# Designing a minibinder against SdhE

How can a small protein cover greasy side chains while accommodating the charges beside them? That was the problem posed by this site on SdhE, an FAD assembly factor from Enterobacterales, where leucine, isoleucine and methionine lay among acidic and basic residues. All structures and outcomes here came from computation, and none was measured.

The target sequence: MKNNEKSRILWACRRGMLELDIIIMRFFKKKYDHISYHQQKLFIELLKCDDIDLFNWIINRHKPQNIKLQHIIQLIHQNNSLYYI

The starting binder, 77 residues long: GKTLNQMSRLELLQYVLRLFLEELRDLFAERRRAKKRVKREGTKESKSDLKNVKDEIEWTKEQIVEAISRIEKILAQ

In silico complex, binder last:
């Protein structure tokens, strides 16, 4: 992935919410290059959603109405459940 | 292990702090590699990449300070 594209996506990961920022950013850095192109597009679309929706879906684990977003959010959840104890 | 919504507020902040500390460690390694690339290549792109990593380090440090502040407030209650 080109450094310019990476920088633009990392900028979009910064939402101004402590919990959200680190969880989204580390998913991008660790998993983005290893998921399908379709799921990469969904991640970019997810970053276009507002911060309150993202917090509720990712932190509070509420489900979005959009079933396609549920799939990429599940991958984000999977990344976090593997890293804490 | 717990999922995020099963964590107390304190547990979530402690988890978040650990993630930021891991990120800072990874960024220090990235900075070392970016510095070597600037010495080797000296391109505008390599210098820009080093600047971006330095900016990420400073932002990450700010988030760590904020996470610690929130944890201290909870523990003082």
């Amino acid at each position: 992935m080109k450094n310019n594209e990476k920088s633009r996506i990392l900028w979009a990961c910064r939402r101004g919410m402590l919990e959200l920022d680190i969880i989204i950013m580390r998913f991008f850095k660790k998993k983005y290059d290893h998921i399908s192109y379709h799921q990469q597009k969904l991640f970019i679309e997810l970053l276009k959603c507002d911060d309150i929706d993202l917090f509720n879906w990712i932190i509070n684990r509420h489900k979005p109405q959009n079933i396609k977003l549920q799939h990429i959010i599940q991958l984000i959840h999977q990344n976090n459940s593997l890293y804490y104890i | 292990g717990k999922t995020l919504n099963q964590m107390s507020r304190l547990e979530l902040l402690q988890y978040v702090l650990r993630l930021f500390l891991e990120e800072l460690r990874d960024l220090f390694a990235e900075r070392r590699r970016a510095k070597k690339r600037v010495k080797r290549e000296g391109t505008k792109e390599s210098k820009s990449d080093l600047k971006n990593v330095k900016d990420e380090i400073e932002w990450t440090k700010e988030q760590i300070v904020e996470a610690i502040s929130r944890i201290e407030k909870i523990l003082a209650q």

Each candidate was compared with the best design so far, the reference. Substituted positions always refer to the binder.

## 1. Positions 19 and 49

With L to Y at position 19 and D to E at position 49, the first candidate ranked far lower. L19 had rested against target I22 and R26, and D49 had hydrogen-bonded to target N3. No reliable placement emerged, so crowding by tyrosine remained a guess.

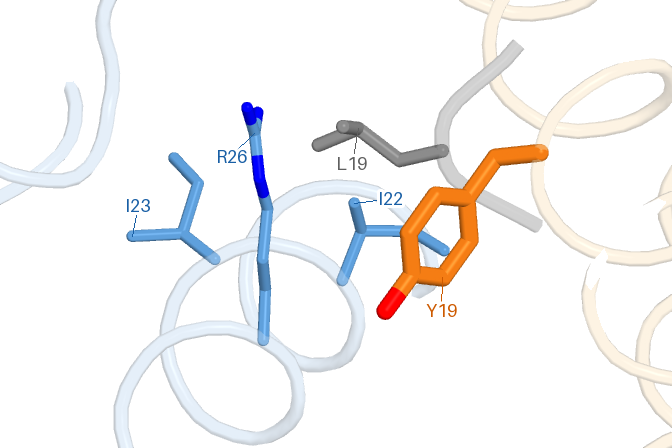
L to Y at position 19 near target I22, I23 and R26, with the old side chain gray, the new one orange and target residues blue. The close-ups each come from a single predicted structure, whose polar contacts are dashed; only those that persist from model to model count as bonds in the text.

## 2. Positions 13 and 23

L to H at position 13 and E to D at position 23 left the candidate far behind in the prediction, without a dependable pose. L13 had been peripheral, but E23 had lain across target I22 and M25 and formed salt bridges with target R26 and K29. Aspartate kept the charge but perhaps lacked the reach.

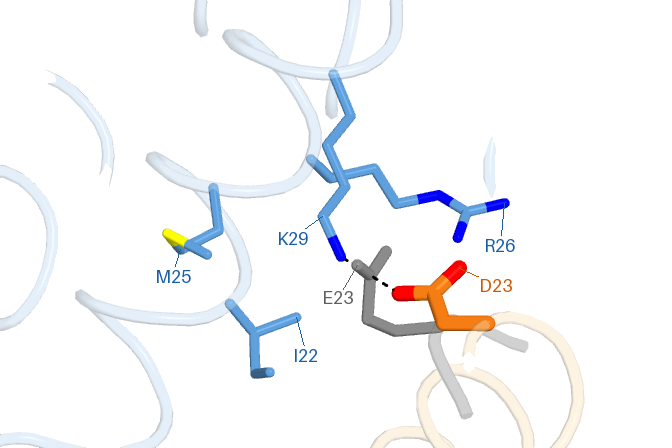
E to D at position 23, near target I22, M25, R26 and K29.

## 3. Positions 3 and 5

T to Q at position 3 and N to D at position 5 ranked about level, so the reference stayed. Glutamine only grazed target R61, which threonine had touched more fully, while aspartate kept asparagine's contacts with target N60 and R61.

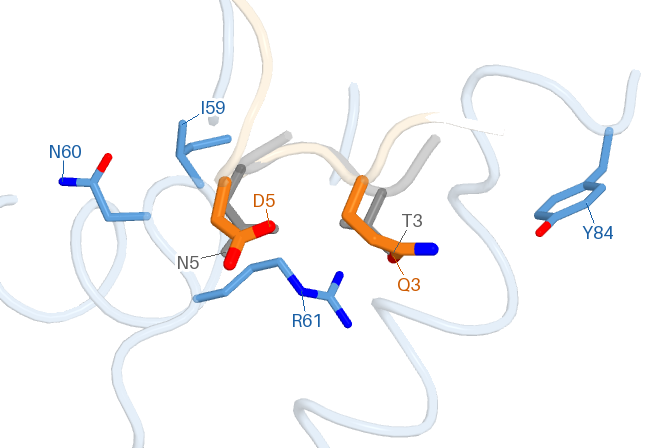
The substitutions at positions 3 and 5, near target I59, N60, R61 and Y84.

## 4. Positions 12, 20 and 70

This candidate combined L to A at position 12, F to L at position 20 and R to Q at position 70, and was predicted to bind far more weakly. Alanine still touched target E19, but position 20 lost target L18, and neutral glutamine gave up the salt bridge to target E19. The whole pose shifted, obscuring individual effects.

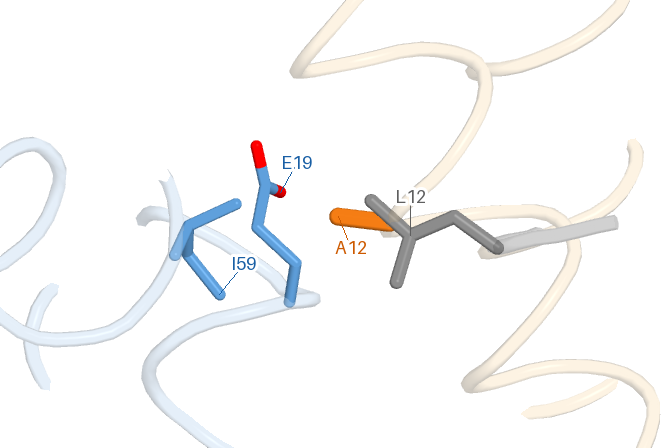
L to A at position 12, near target E19 and I59.

## 5. Positions 7, 23 and 56

M to F at position 7, E to Q at position 23 and E to D at position 56 ranked far lower, and the model could not settle on a complex. M7 had touched target Y84, and both glutamates had paired with target K29. Neutralizing one and shortening the other plausibly undermined that pairing.

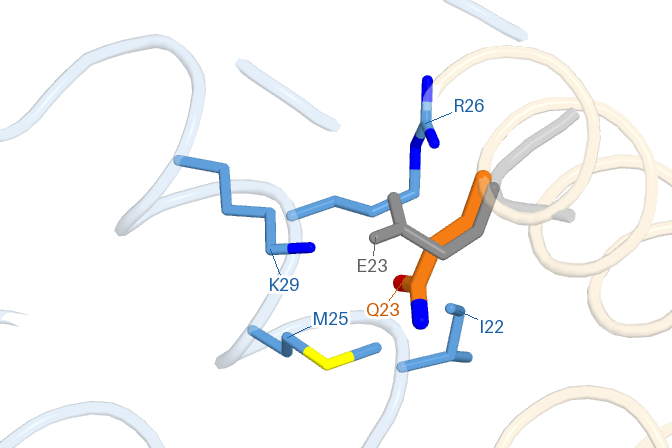
E to Q at position 23, overlaid on the earlier pose, near target I22, M25, R26 and K29.

## 6. Positions 5, 49 and 70

Predicted binding was worse with N to G at position 5, D to E at position 49 and R to Y at position 70. Glycine lost contact with target R61, and glutamate lost the hydrogen bond to target N3. Tyrosine still covered target L18 but had no charge to offer target E19.

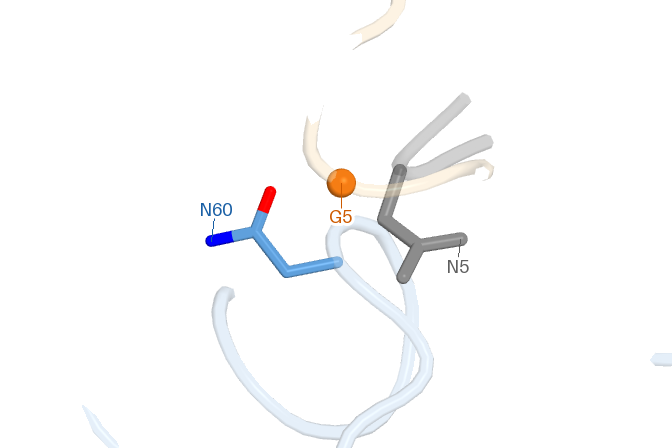
N to G at position 5 near target N60, with the old binder overlaid on the new pose.

## 7. Positions 15 and 23

Y to F at position 15 and E to G at position 23 came out far behind in the prediction, with no trustworthy pose. Phenylalanine lacked the hydroxyl available for Y15's hydrogen bond to target N80, and glycine removed an entire salt-bridging side chain. Since every candidate altering E23 had fared this way, glycine was the stronger suspect.

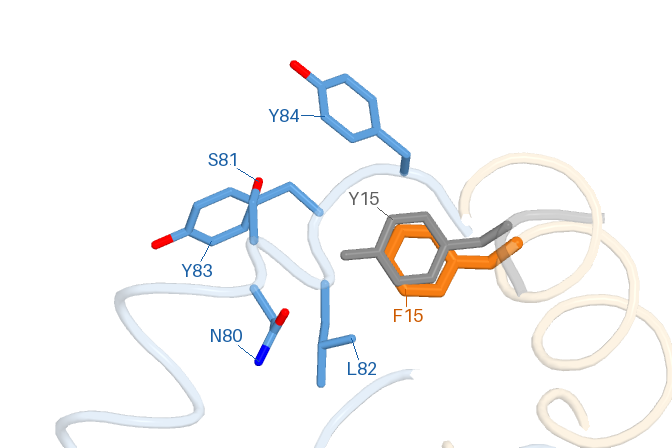
Y to F at position 15, near target N80, Y83 and Y84.

## 8. Positions 15, 37 and 66

The candidate carrying Y to I at position 15, R to E at position 37 and E to Q at position 66 ranked lower. Isoleucine touched target I85, giving up tyrosine's contacts with target N80 and Y84, which may have mattered most. Position 37 had hardly met the target, and position 66 stayed against target L18.

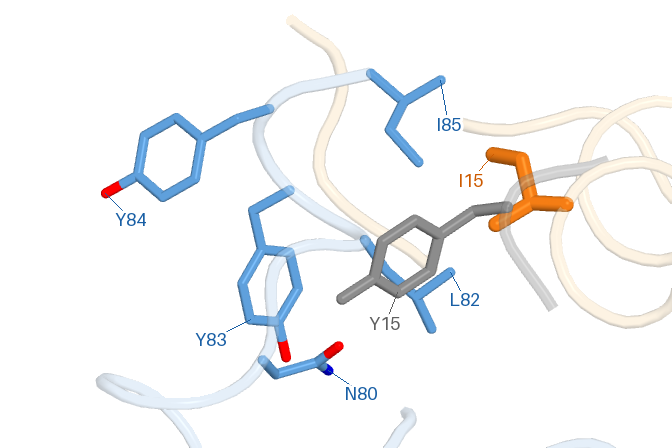
Y to I at position 15, near target N80, Y84 and I85.

## 9. Positions 12, 15 and 27

L to F at position 12, Y to W at position 15 and L to Q at position 27 were together predicted to bind more weakly. Phenylalanine added target I59, tryptophan met target I23 and N80 instead of Y84, and position 27 remained marginal. Binder T3 and N5 lost target R61, suggesting that the larger rings displaced the loop.

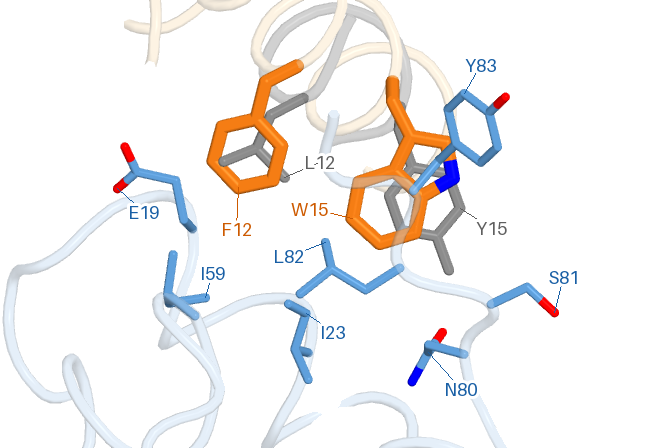
The substitutions at positions 12 and 15, near target E19, I23, I59 and N80.

## 10. Positions 20, 37 and 67

F to L at position 20, R to K at position 37 and A to V at position 67 ranked lower. Lysine made no lasting contact. Valine reached target L18, but leucine again lost it, and binder V16 did too. A ring at position 20 seemed better able to span target L18 and I22.

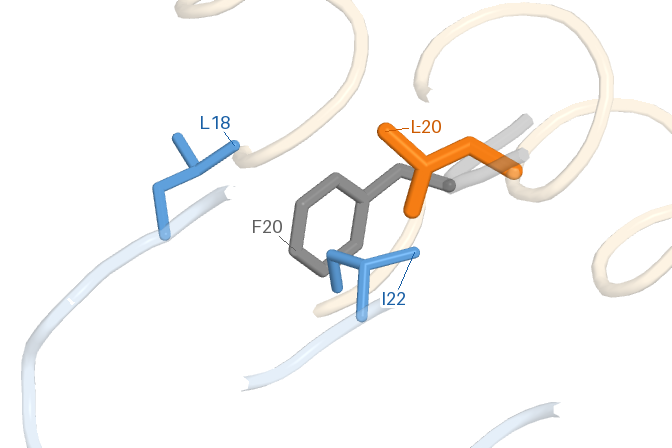
F to L at position 20, near target L18 and I22.

## 11. Positions 18, 45 and 67

With R to L at position 18, E to S at position 45 and A to F at position 67, the candidate was predicted to bind far worse. Positions 18 and 45 lost only faint contacts. Phenylalanine pressed against target L18 while binder V16 and F20 came away from it, as though the added bulk propped the interface open.

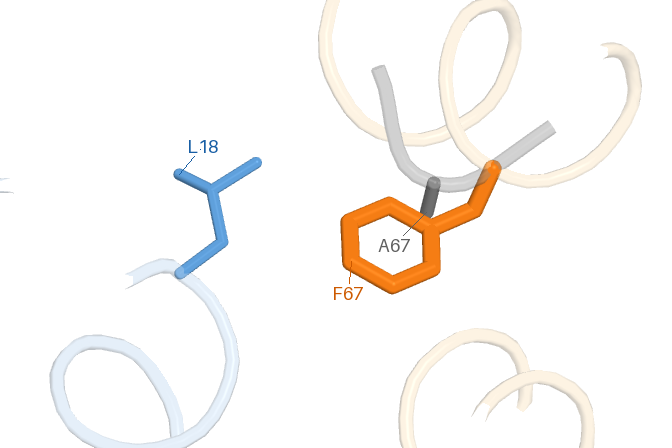
A to F at position 67, beside target L18.

## 12. Positions 16 and 70

V to Y at position 16 and R to Y at position 70 ranked far lower and yielded no credible complex. Valine had nestled among target L18, E19 and I22, probably leaving no room for a ring. Replacing arginine also removed a charged partner for target E19.

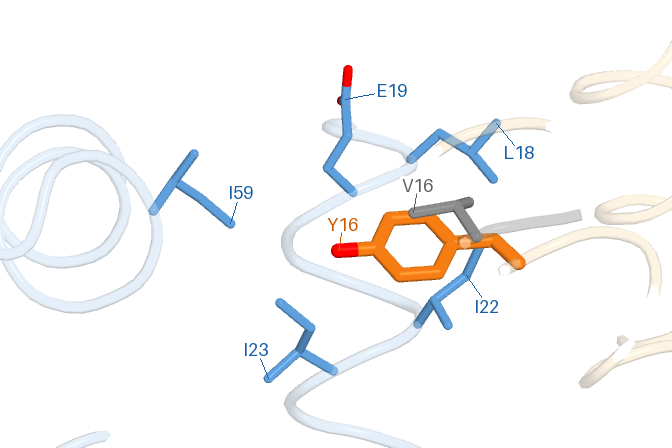
V to Y at position 16, near target L18, E19 and I22.

## 13. Positions 63 and 66

Q to S at position 63 and E to R at position 66 were predicted to bind more tightly, and this candidate became the reference. Serine largely withdrew from target L18. Arginine kept glutamate's contact with that leucine and added a hydrogen bond to the backbone of target G16. A positive charge may also have suited nearby target D21, although neither substitution was tested alone. Binder E23 and D26 lost their salt bridges to target R26.

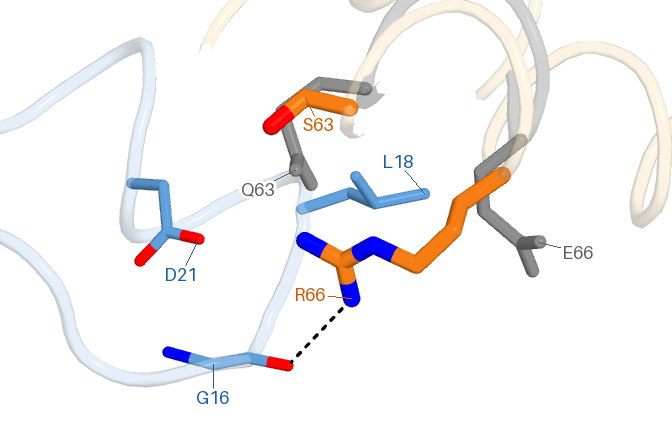
The substitutions at positions 63 and 66, near target G16, L18 and D21.

## 14. Positions 4, 16 and 59

The ranking hardly moved with L to E at position 4, V to T at position 16 and W to Y at position 59, and none was kept. Glutamate left target I59, and threonine, though valine-sized, lost target I22. Tyrosine preserved tryptophan's contacts with target R14 and M25 and hydrogen-bonded to target D21, possibly offsetting those losses.

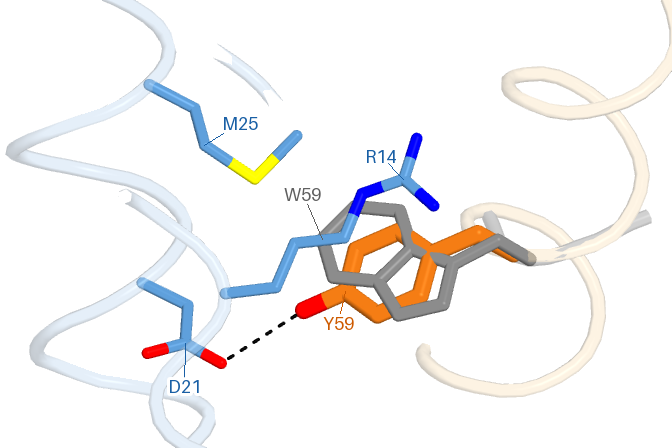
W to Y at position 59, near target R14, D21 and M25.

## 15. Positions 49, 56 and 59

D to Y at position 49, E to Y at position 56 and W to D at position 59 fell far behind in the prediction, leaving the pose unresolved. The original residues had engaged target N3, K29 and the patch around M25, respectively. Aspartate probably suited that patch poorly, replacing a broad ring with a negative charge near target D21.

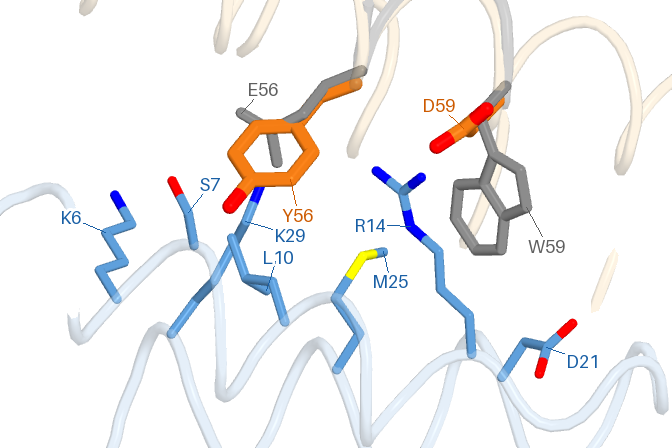
The substitutions at positions 56 and 59, overlaid on the earlier pose, near target R14, D21, M25 and K29.

## 16. Positions 20, 52 and 59

F to W at position 20, N to Y at position 52 and W to H at position 59 ranked about even and were not retained. The new tryptophan hydrogen-bonded to the backbone of target L18 and spread onto target D21 and M25, which the smaller histidine vacated. One ring apparently compensated for the other. Position 52 exchanged a hydrogen bond to target S7 for contact with target L10.

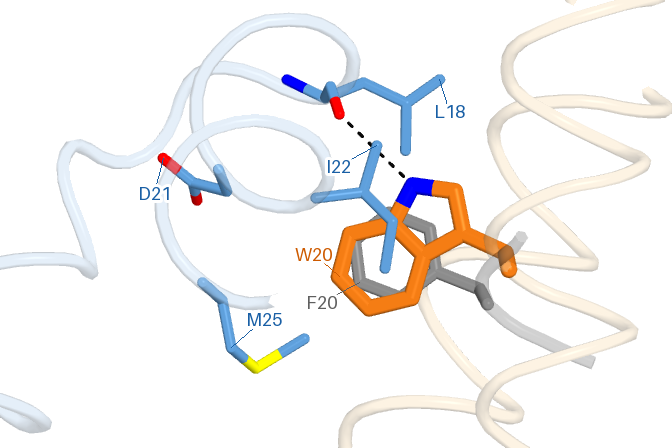
F to W at position 20, near target L18, D21, I22 and M25.

## 17. Positions 1, 2 and 16

G to W at position 1, K to M at position 2 and V to E at position 16 ranked far lower, with no convincing placement. The first two positions had made little contact. The likelier cause was glutamate, which put a charge between hydrophobic target L18 and I22, beside the like-charged target E19.

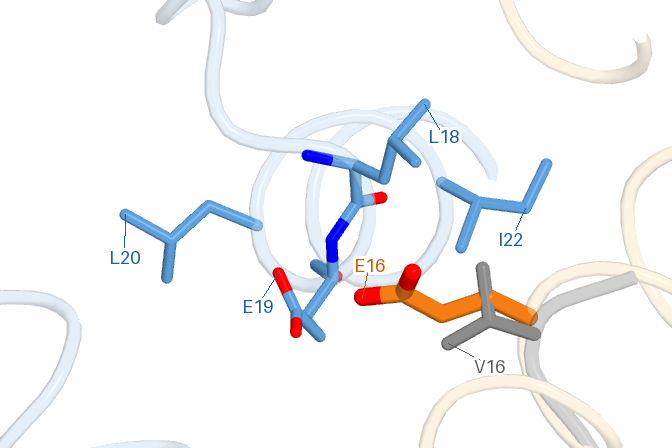
V to E at position 16, overlaid on the earlier pose, near target L18, E19 and I22.

## 18. Positions 5, 15 and 26

N to D at position 5, Y to F at position 15 and D to E at position 26 came out ahead in the prediction, giving a new reference. Aspartate kept the backbone hydrogen bond to target I59 and added a salt bridge to target R61. Y15 had by then only brushed target N80, whereas phenylalanine lay against target Y83 and Y84. Glutamate, longer than the disengaged D26, reached target R26 and K30.

Credit could not be divided. Indeed, D5 had appeared in a level candidate and F15 in a far poorer one, so context mattered.

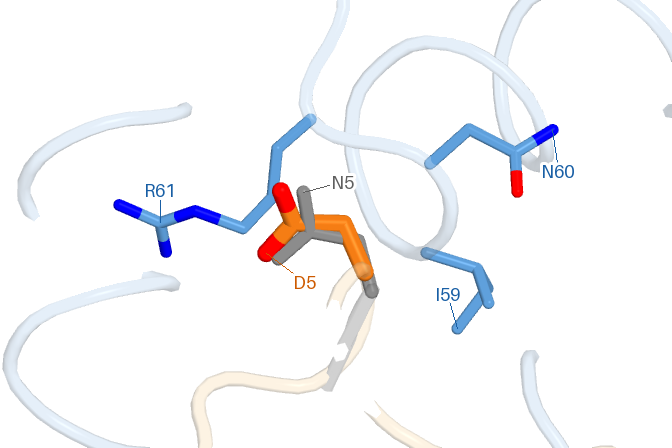
N to D at position 5, near target I59, N60 and R61.

## What the predictions favored

The best design carried D5, F15, E26, S63 and R66 from candidates 13 and 18. It ranked far higher than the start, with a confidently predicted interface.

The final sequence: GKTLDQMSRLELLQFVLRLFLEELRELFAERRRAKKRVKREGTKESKSDLKNVKDEIEWTKESIVRAISRIEKILAQ

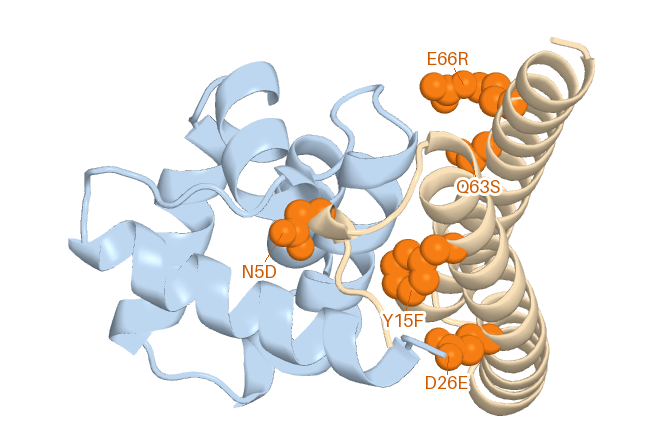
The final complex, with the target pale blue, the binder pale orange and side chains that differ from the start as orange spheres.

Because substitutions came in groups, these preferences remained inferences. At the center, around target L18, I22 and M25, the predictions favored a compact, uncharged residue at binder position 16, leucine at 19, and aromatic rings at 20 and 59. Binder F15 suited the target's C-terminal tyrosines.

Around that center, they favored matching charges with sufficient reach: binder E22, E23, E26 and E56 for target R26, K29 and K30, binder D5 for target R61, and binder R70 for target E19. Binder R66 supplied a hydrogen bond to the target's backbone.

They disfavored candidates that shortened or neutralized binder E23, replaced R70, put bulk or charge at 16, enlarged A67, or traded the rings at 20 and 59 for leucine and aspartate, respectively.